# Mutating a minibinder against a Paenibacillus DUF1257 protein

A tyrosine, the only one in the site, stood on an alanine-rich helix of the target, a DUF1257 domain-containing protein from Paenibacillus. The site also took in a largely hydrophobic strand and nearby loops.

Target sequence: MSHWVEKKTNFVDIETLAEACKLIGLTLTENERARGWNGNSIKAEYVIKLKGKYDIAFIQKDGRWDISADWYDGSVEKAIGKDGNNLKQAYTAAAALKVARAHGHPVEMQRTDNGEIKLVLTVGARG

Starting binder sequence: MANKIILTIAKVDGRYVLRFNWEDSDPEEVRKFFEELKEAYEETGFSVEVKPTPDLRFEFFID

Every structure and binding verdict here came from computation, not experiment. A script chose the mutations, and each step was applied to and compared with the best design so far, the incumbent. Mutations always refer to the 63-residue binder, which began without a reliably modelled position on the target.

## 1. p.Phe33Asn and p.Asp63Gln

This pair was predicted to be harmless but no help. It swapped an aromatic ring in the binder's helix for a small amide and removed a side-chain charge from its last strand. Neither version docked convincingly, so there were no contacts to compare, and the starting design stayed.

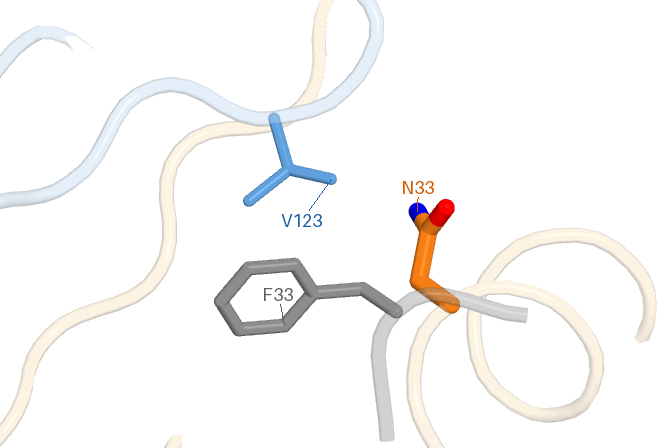
The p.Phe33Asn site near target Val123, with the old binder laid onto the new pose, the old side chain gray, the new one orange and target residues blue. Only one of the repeated predictions is pictured each time, with dashes for its possible hydrogen bonds; the discussion ignores those that don't recur across predictions.

## 2. p.Glu29Lys

No change in binding was predicted for p.Glu29Lys. Reversing this charge in the binder's helix left its placement as uncertain as before, and the mutation was dropped.

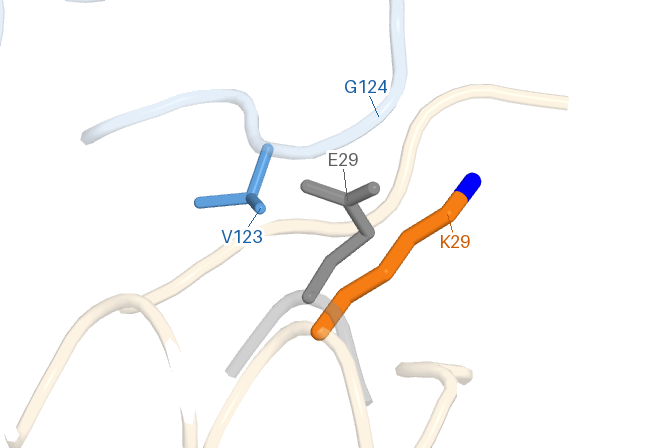
Close-up of p.Glu29Lys with target Val123 and Gly124.

## 3. p.Ala2Glu and p.Tyr41Phe

Together these were predicted to be neutral. One added an acid to the binder's N-terminal loop, and the other removed a hydroxyl from its helix. With still no dependable complex, little could be learned about either position, and neither was kept.

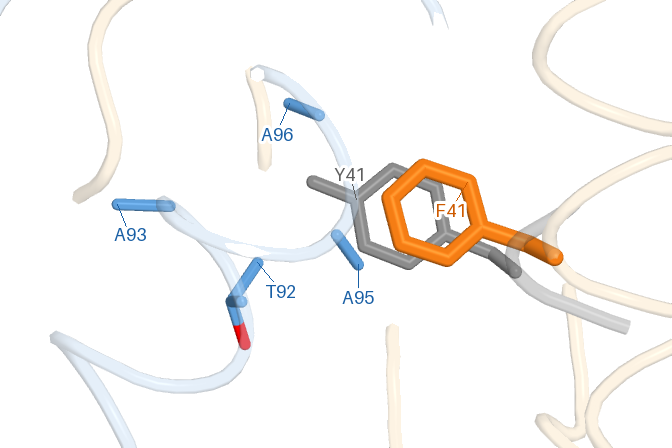
The p.Tyr41Phe mutation beside target Thr92, Ala93, Ala95 and Ala96.

## 4. p.Ala10His

Binding was predicted to be unaffected by p.Ala10His. An imidazole in place of a methyl on the binder's first strand did not settle it onto the target, so the starting design remained the incumbent.

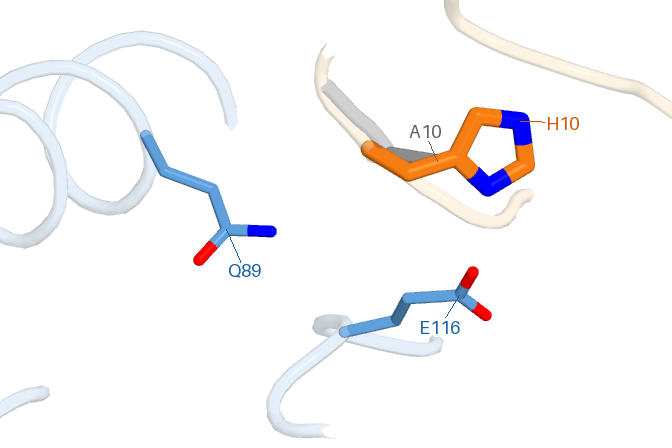
Close-up of p.Ala10His with target Gln89 and Glu116.

## 5. p.Tyr16Ser and p.Thr44Phe

The two mutations were predicted to improve binding and were carried forward. A credible complex now appeared. Ser16, on the binder's second strand, touched and hydrogen-bonded to target Thr92, while Phe44, in the binder's helix, rested against target Ala95.

A small hydroxyl may have fitted beside the target's helix where tyrosine was too bulky, and the phenyl ring may have supplied useful nonpolar surface. Since they arrived together, neither could take the credit alone.

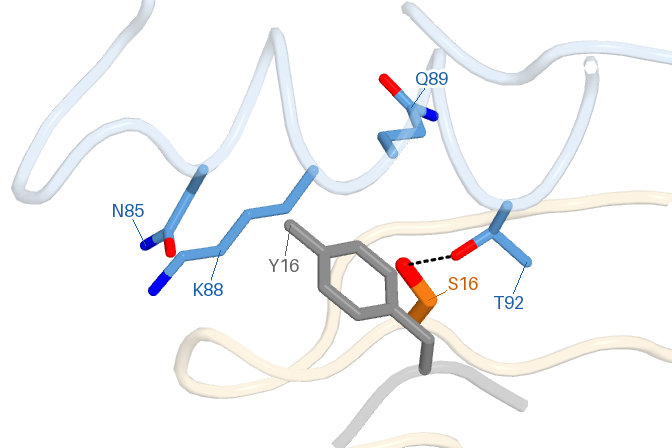
The p.Tyr16Ser mutation with target Asn85, Lys88, Gln89 and Thr92.

## 6. p.Asp63Glu

Lengthening the binder's terminal acid was predicted to be harmless, without benefit. Both Asp63 and Glu63 made a backbone-mediated hydrogen bond to target Asn10, which plausibly explained the indifference to an extra methylene. Binder Phe44 also reached target Asp13, but the incumbent was retained.

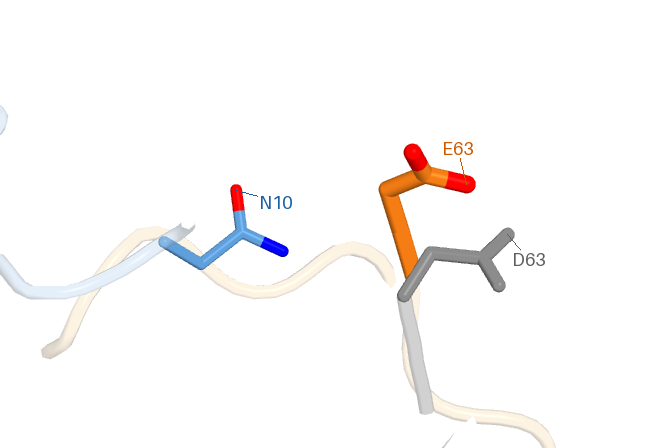
Close-up of p.Asp63Glu with target Asn10.

## 7. p.Leu7Gln and p.Ile9Ala

This combination was predicted to impair binding severely and was discarded. In the incumbent, Leu7 and Ile9 on the binder's first strand paired backbone to backbone with target Leu119 and Ile117, respectively. The Leu7 side chain lay against target Leu119 and Leu121, and Ile9 nestled among target Thr92, Ala93, Ile117 and Leu119.

The mutant could no longer be placed reliably. Making one side chain polar and shortening the other probably removed the hydrophobic support for the strand pairing.

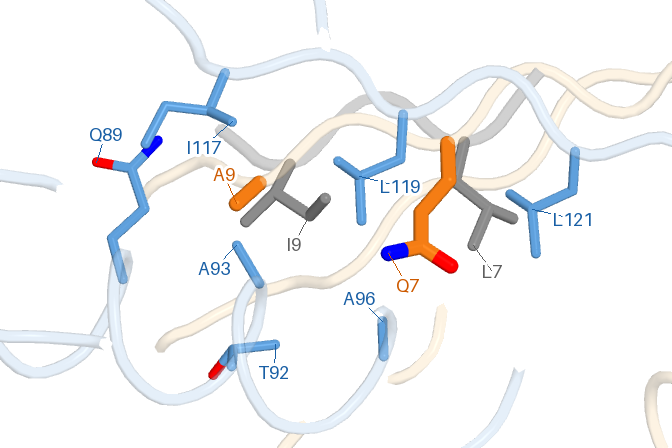
The p.Leu7Gln and p.Ile9Ala mutations with target Thr92, Ala93, Ile117, Leu119 and Leu121.

## 8. p.Glu36Ser

A large improvement in binding was predicted for p.Glu36Ser, which gave the new incumbent. Glu36, in the binder's helix, had merely leaned on target His103. Ser36 kept that contact and added a hydrogen bond.

Binder Phe33 now also reached target His103, and binder Ile5 met target Leu121, although some contacts went, including that between the Ile9 side chain and target Ile117. The short, neutral serine probably let the helix seat better than the long carboxylate had.

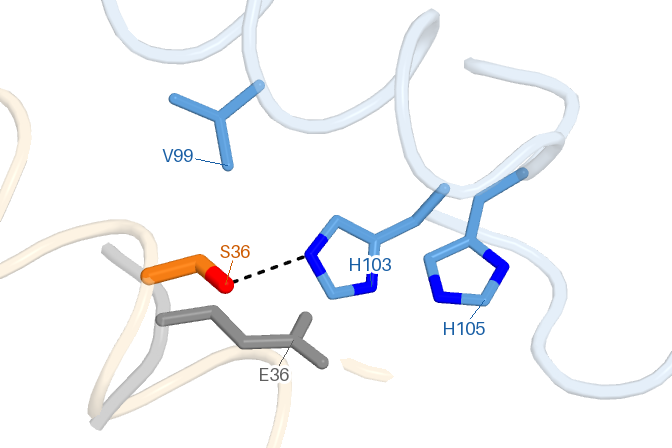
Close-up of p.Glu36Ser with target Val99, His103 and His105.

## 9. p.Ile9Arg and p.Phe33His

These mutations were predicted to be very harmful and were rejected. Binder Ile9 had sat against target Thr92, Ala93 and Leu119, and Phe33 had occupied a patch formed by target Val99, Ala100, His103, His105 and Leu121.

With a long cation at one position and a smaller, polar ring at the other, no trustworthy complex remained. Both changes brought polarity to largely nonpolar surfaces, so either could have been responsible.

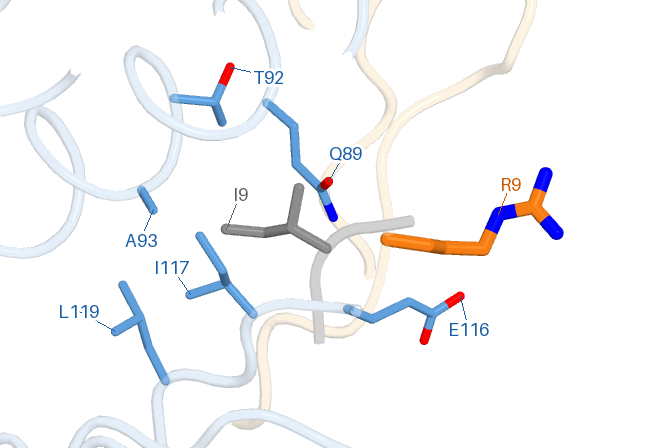
The p.Ile9Arg mutation among target Gln89, Thr92, Ala93, Ile117 and Leu119.

## 10. p.Ile6Ala and p.Glu29Tyr

Predicted binding was badly impaired by this pair, and the incumbent stood. Ile6, on the binder's first strand, had lain along target Lys118, while Glu29 in the helix had touched target Val123. The mutant's placement became uncertain.

Alanine favors strands less than isoleucine and covers less surface, and tyrosine may have crowded the end of the target's strand. The two effects could not be separated.

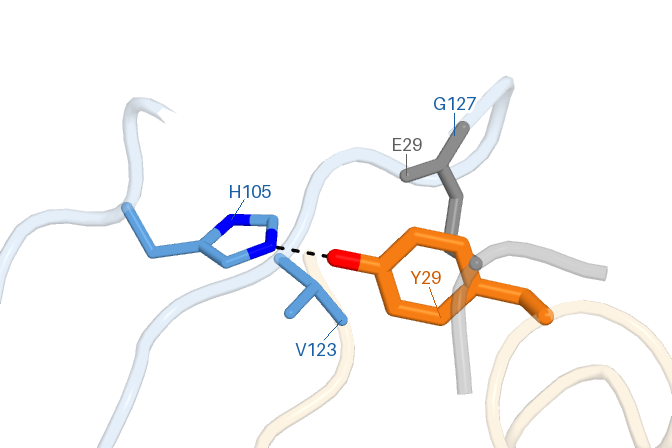
Close-up of p.Glu29Tyr with target His105, Val123 and Gly127.

## 11. p.Ile9Thr and p.Asp63Glu

The pair was predicted to be strongly harmful and was not kept. Binder Thr9 preserved the backbone pairing with target Ile117, added a hydrogen bond to that backbone and touched target Gln89. However, it lost isoleucine's contacts with target Thr92, Ala93 and Leu119, and binder Ser16 lost its hydrogen bond to target Thr92.

Glu63 still bonded to target Asn10 and had been harmless in step 6, so threonine was the likelier cause. A new hydrogen bond apparently could not replace hydrophobic packing.

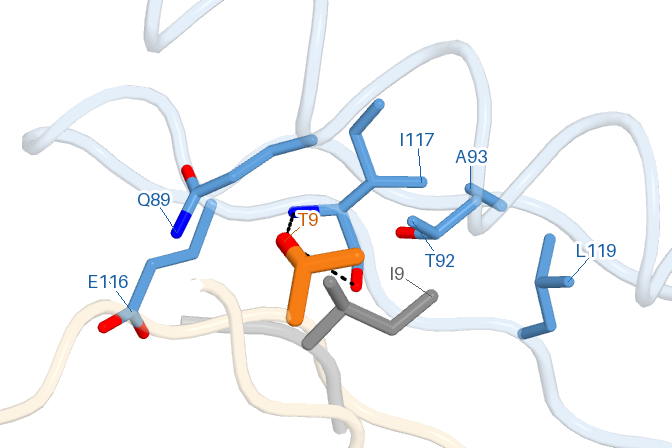
The p.Ile9Thr mutation with target Gln89, Thr92, Ala93, Ile117 and Leu119.

## 12. p.Phe33Lys

On its own, p.Phe33Lys was predicted to impair binding greatly, and it was discarded. The binder's phenyl ring had bridged target Val99, Ala100 and His103 on the helix, His105 in the loop and Leu121 on the strand. With lysine, the model found no convincing arrangement.

A flexible, charged chain was presumably a poor substitute for a flat hydrophobe. That fitted the histidine result in step 9, whereas asparagine in step 1 had been tested with no defined interface to lose.

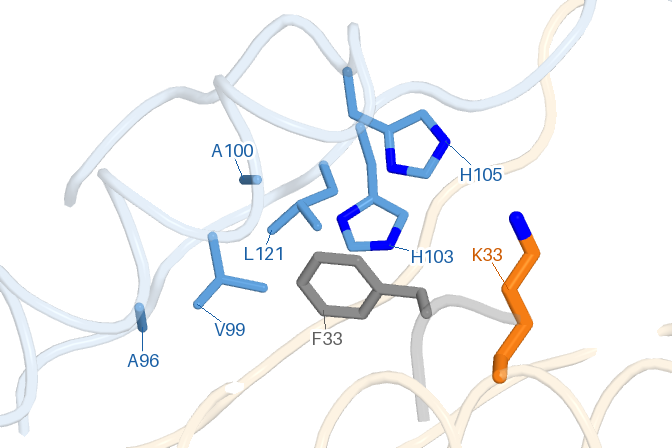
Close-up of p.Phe33Lys with target Val99, Ala100, His103, His105 and Leu121.

## 13. p.Ile5Arg

The prediction for p.Ile5Arg was that it would be very harmful, so Ile5 stayed. Arginine on the binder's first strand kept the backbone bond to target Leu121 and the contact with target Val123. Its side chain no longer lay against Leu121, however, and binder Leu7 lost that partner too.

New contacts elsewhere, including binder Trp22 with target Val123, did not compensate. The inference was that strand pairing needed a hydrophobic cover over target Leu121.

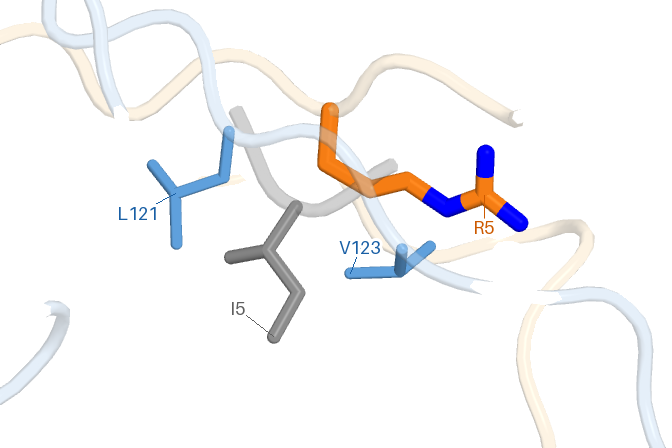
The p.Ile5Arg mutation beside target Leu121 and Val123.

## 14. p.Leu37Lys and p.Phe46Tyr

Severely impaired binding was predicted for this combination, and neither mutation survived. Leu37, in the binder's helix, had covered target Ala96 and Val99, and Phe46, in the following loop, had rested against target Asn10 and Tyr91. The mutant had no reliable docking position.

Burying lysine's charge against alanine and valine looked costly, although the added tyrosine hydroxyl could also have contributed.

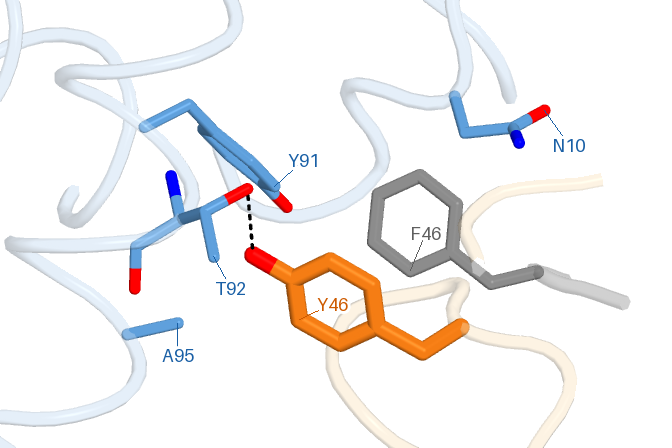
Close-up of p.Phe46Tyr with target Asn10, Tyr91, Thr92 and Ala95.

## 15. p.Lys11Arg and p.Phe44Leu

This pair was predicted to be very helpful and became part of the incumbent. Lys11, on the binder's first strand, had touched target Asn85 and Gln89 and hydrogen-bonded to Asn86. Arg11 bonded to Asn85 instead and extended its contacts to target Lys88, despite their like charges. Binder Leu44 gave up the phenyl ring's contact with target Ala95, kept Asp13 and gained Val12.

Binder Ser25 also met target Val123, while Asp63 lost its bond to target Asn10. The broad guanidinium may have suited the amide-rich surface, and leucine may have fitted the target's loop better, but neither was tested alone.

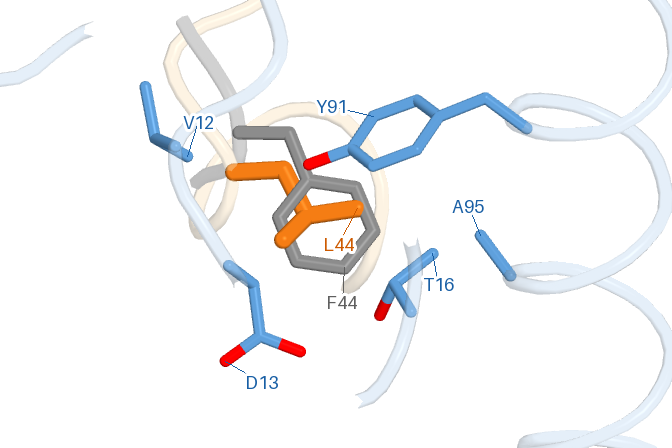
The p.Phe44Leu mutation with target Val12, Asp13, Thr16, Tyr91 and Ala95.

## 16. p.Ile9His and p.Ala10Tyr

Together these were predicted to impair binding heavily, and both were dropped. Binder His9 kept the pairing with target Ile117 and hydrogen-bonded to target Thr92, but lost isoleucine's packing against Thr92 and Ala93. Tyr10 touched target Glu116, as alanine had.

Further off, binder Ile5 parted from target Leu121, and Arg11 lost its bond to target Asn85. A polar ring at position 9 may have disturbed the whole strand, though tyrosine could not be cleared.

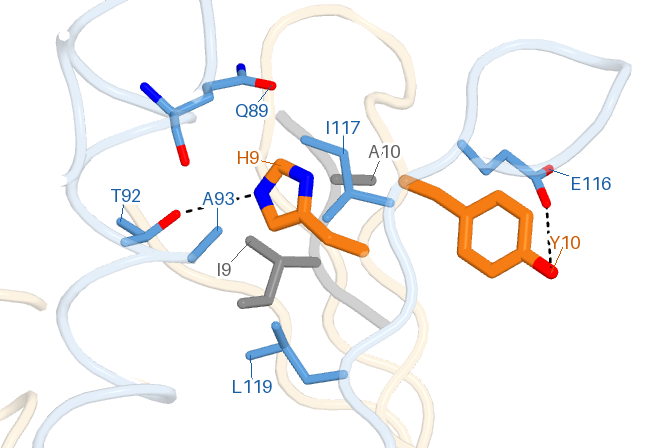
The p.Ile9His and p.Ala10Tyr mutations with target Gln89, Thr92, Ala93, Glu116 and Ile117.

## 17. p.Ala10Met

Methionine here was predicted to be harmless but offered no gain, so alanine remained. Binder Ala10 had sat against target Glu116, whereas Met10 only grazed it and target Gln89. The salt bridge from binder Arg19 to target Glu116 disappeared with no evident cost, suggesting that it was dispensable in this setting.

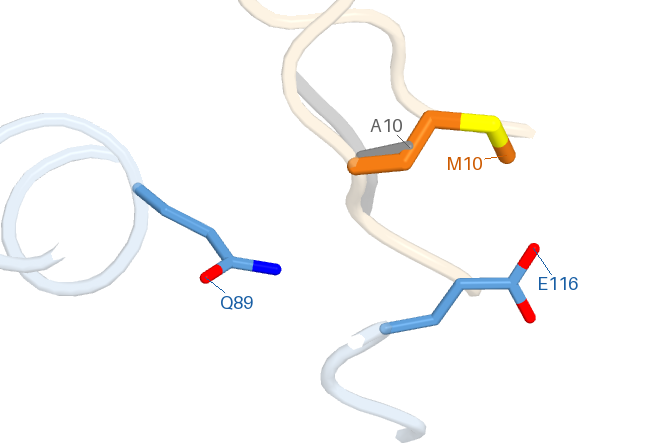
Close-up of p.Ala10Met with target Gln89 and Glu116.

## 18. p.Ile9Ala

Tested alone, p.Ile9Ala was predicted to be harmful and was rejected. Binder Ala9 kept the backbone pairing with target Ile117 and still touched Ala93, but no longer reached Thr92. Binder Ser16 also let go of target Thr92, while Leu18 moved into contact with it.

Alanine probably underfilled a space that, judging from the other variants, suited a sizeable hydrophobe. The penalty was milder than in step 7, hinting that p.Leu7Gln had contributed there, although the incumbents differed.

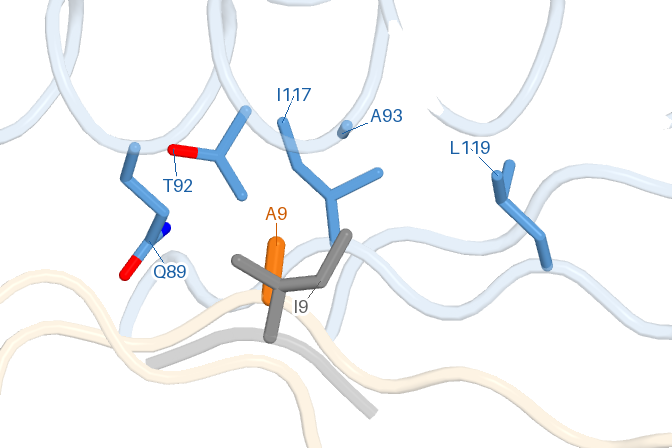
The p.Ile9Ala mutation among target Gln89, Thr92, Ala93, Ile117 and Leu119.

## 19. p.Arg19Phe and p.Leu37Ile

These two were predicted to be highly harmful, leaving the incumbent unchanged. Phe19, on the binder's second strand, abandoned arginine's salt bridge to target Glu116 and found no lasting partner. Binder Ile37 touched target Ala96 and Val99 just as leucine had, while binder Ile5 lost target Leu121 and Leu44 lost target Val12.

Because the salt bridge had vanished harmlessly in step 17, the contacts did not readily explain so large a drop. Isoleucine's β-branching may have shifted the helix, but that was not isolated.

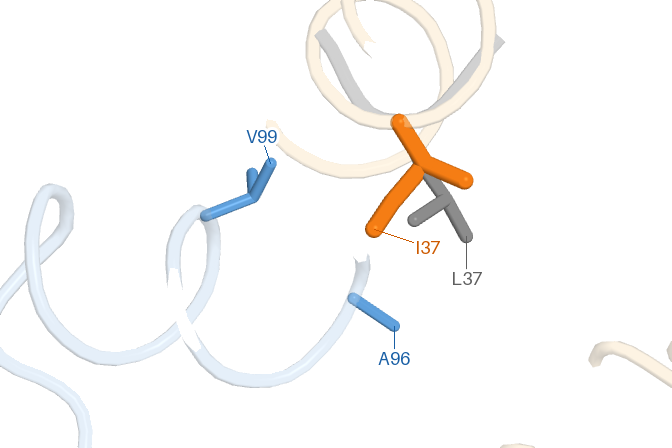
Close-up of p.Leu37Ile with target Ala96 and Val99.

## The final design and the target's preferences

The best design came from step 15. Relative to the start it carried p.Lys11Arg, p.Tyr16Ser, p.Glu36Ser and p.Thr44Leu, the last by way of phenylalanine. It was predicted to bind far better, with a confidently modelled interface.

Final binder sequence: MANKIILTIARVDGRSVLRFNWEDSDPEEVRKFFESLKEAYEELGFSVEVKPTPDLRFEFFID

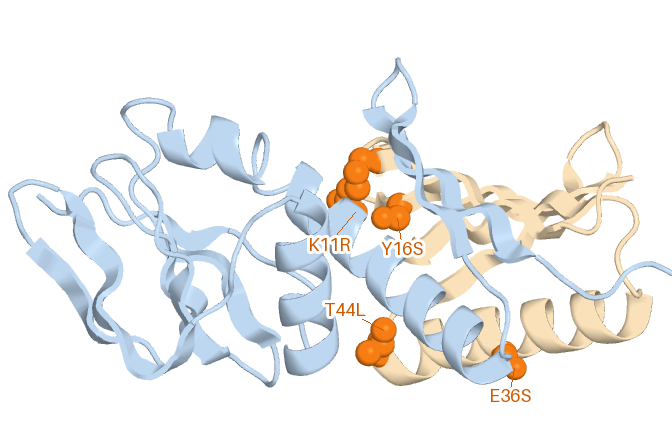
The whole final complex, with the target pale blue, the binder pale orange and side chains that differ from the start shown as orange spheres.

The predictions favored a binder strand paired with target Ile117, Leu119, Leu121 and Val123, and backed by aliphatic side chains. Binder Ile5 and Leu7 covered the target's leucines, and Ile9 fitted against target Thr92 and Ala93. On the binder's helix they favored aromatic Phe33 in the patch around target Val99 and Leu121, and small, polar Ser36 beside target His103.

Evidence from paired mutations also supported binder Leu37 over target Ala96 and Val99, Phe46 against target Tyr91, Ser16 at target Thr92, Arg11 near target Asn85, and Leu44 by target Val12. Binder positions 10 and 63 tolerated methionine and glutamate, respectively, without gain.

Above all, the predictions argued against charged or polar side chains at binder positions 5, 9 and 33, probably also at 7 and 37, and against shrinking Ile9. Hydrogen bonds were favored where they accompanied hydrophobic packing rather than replacing it.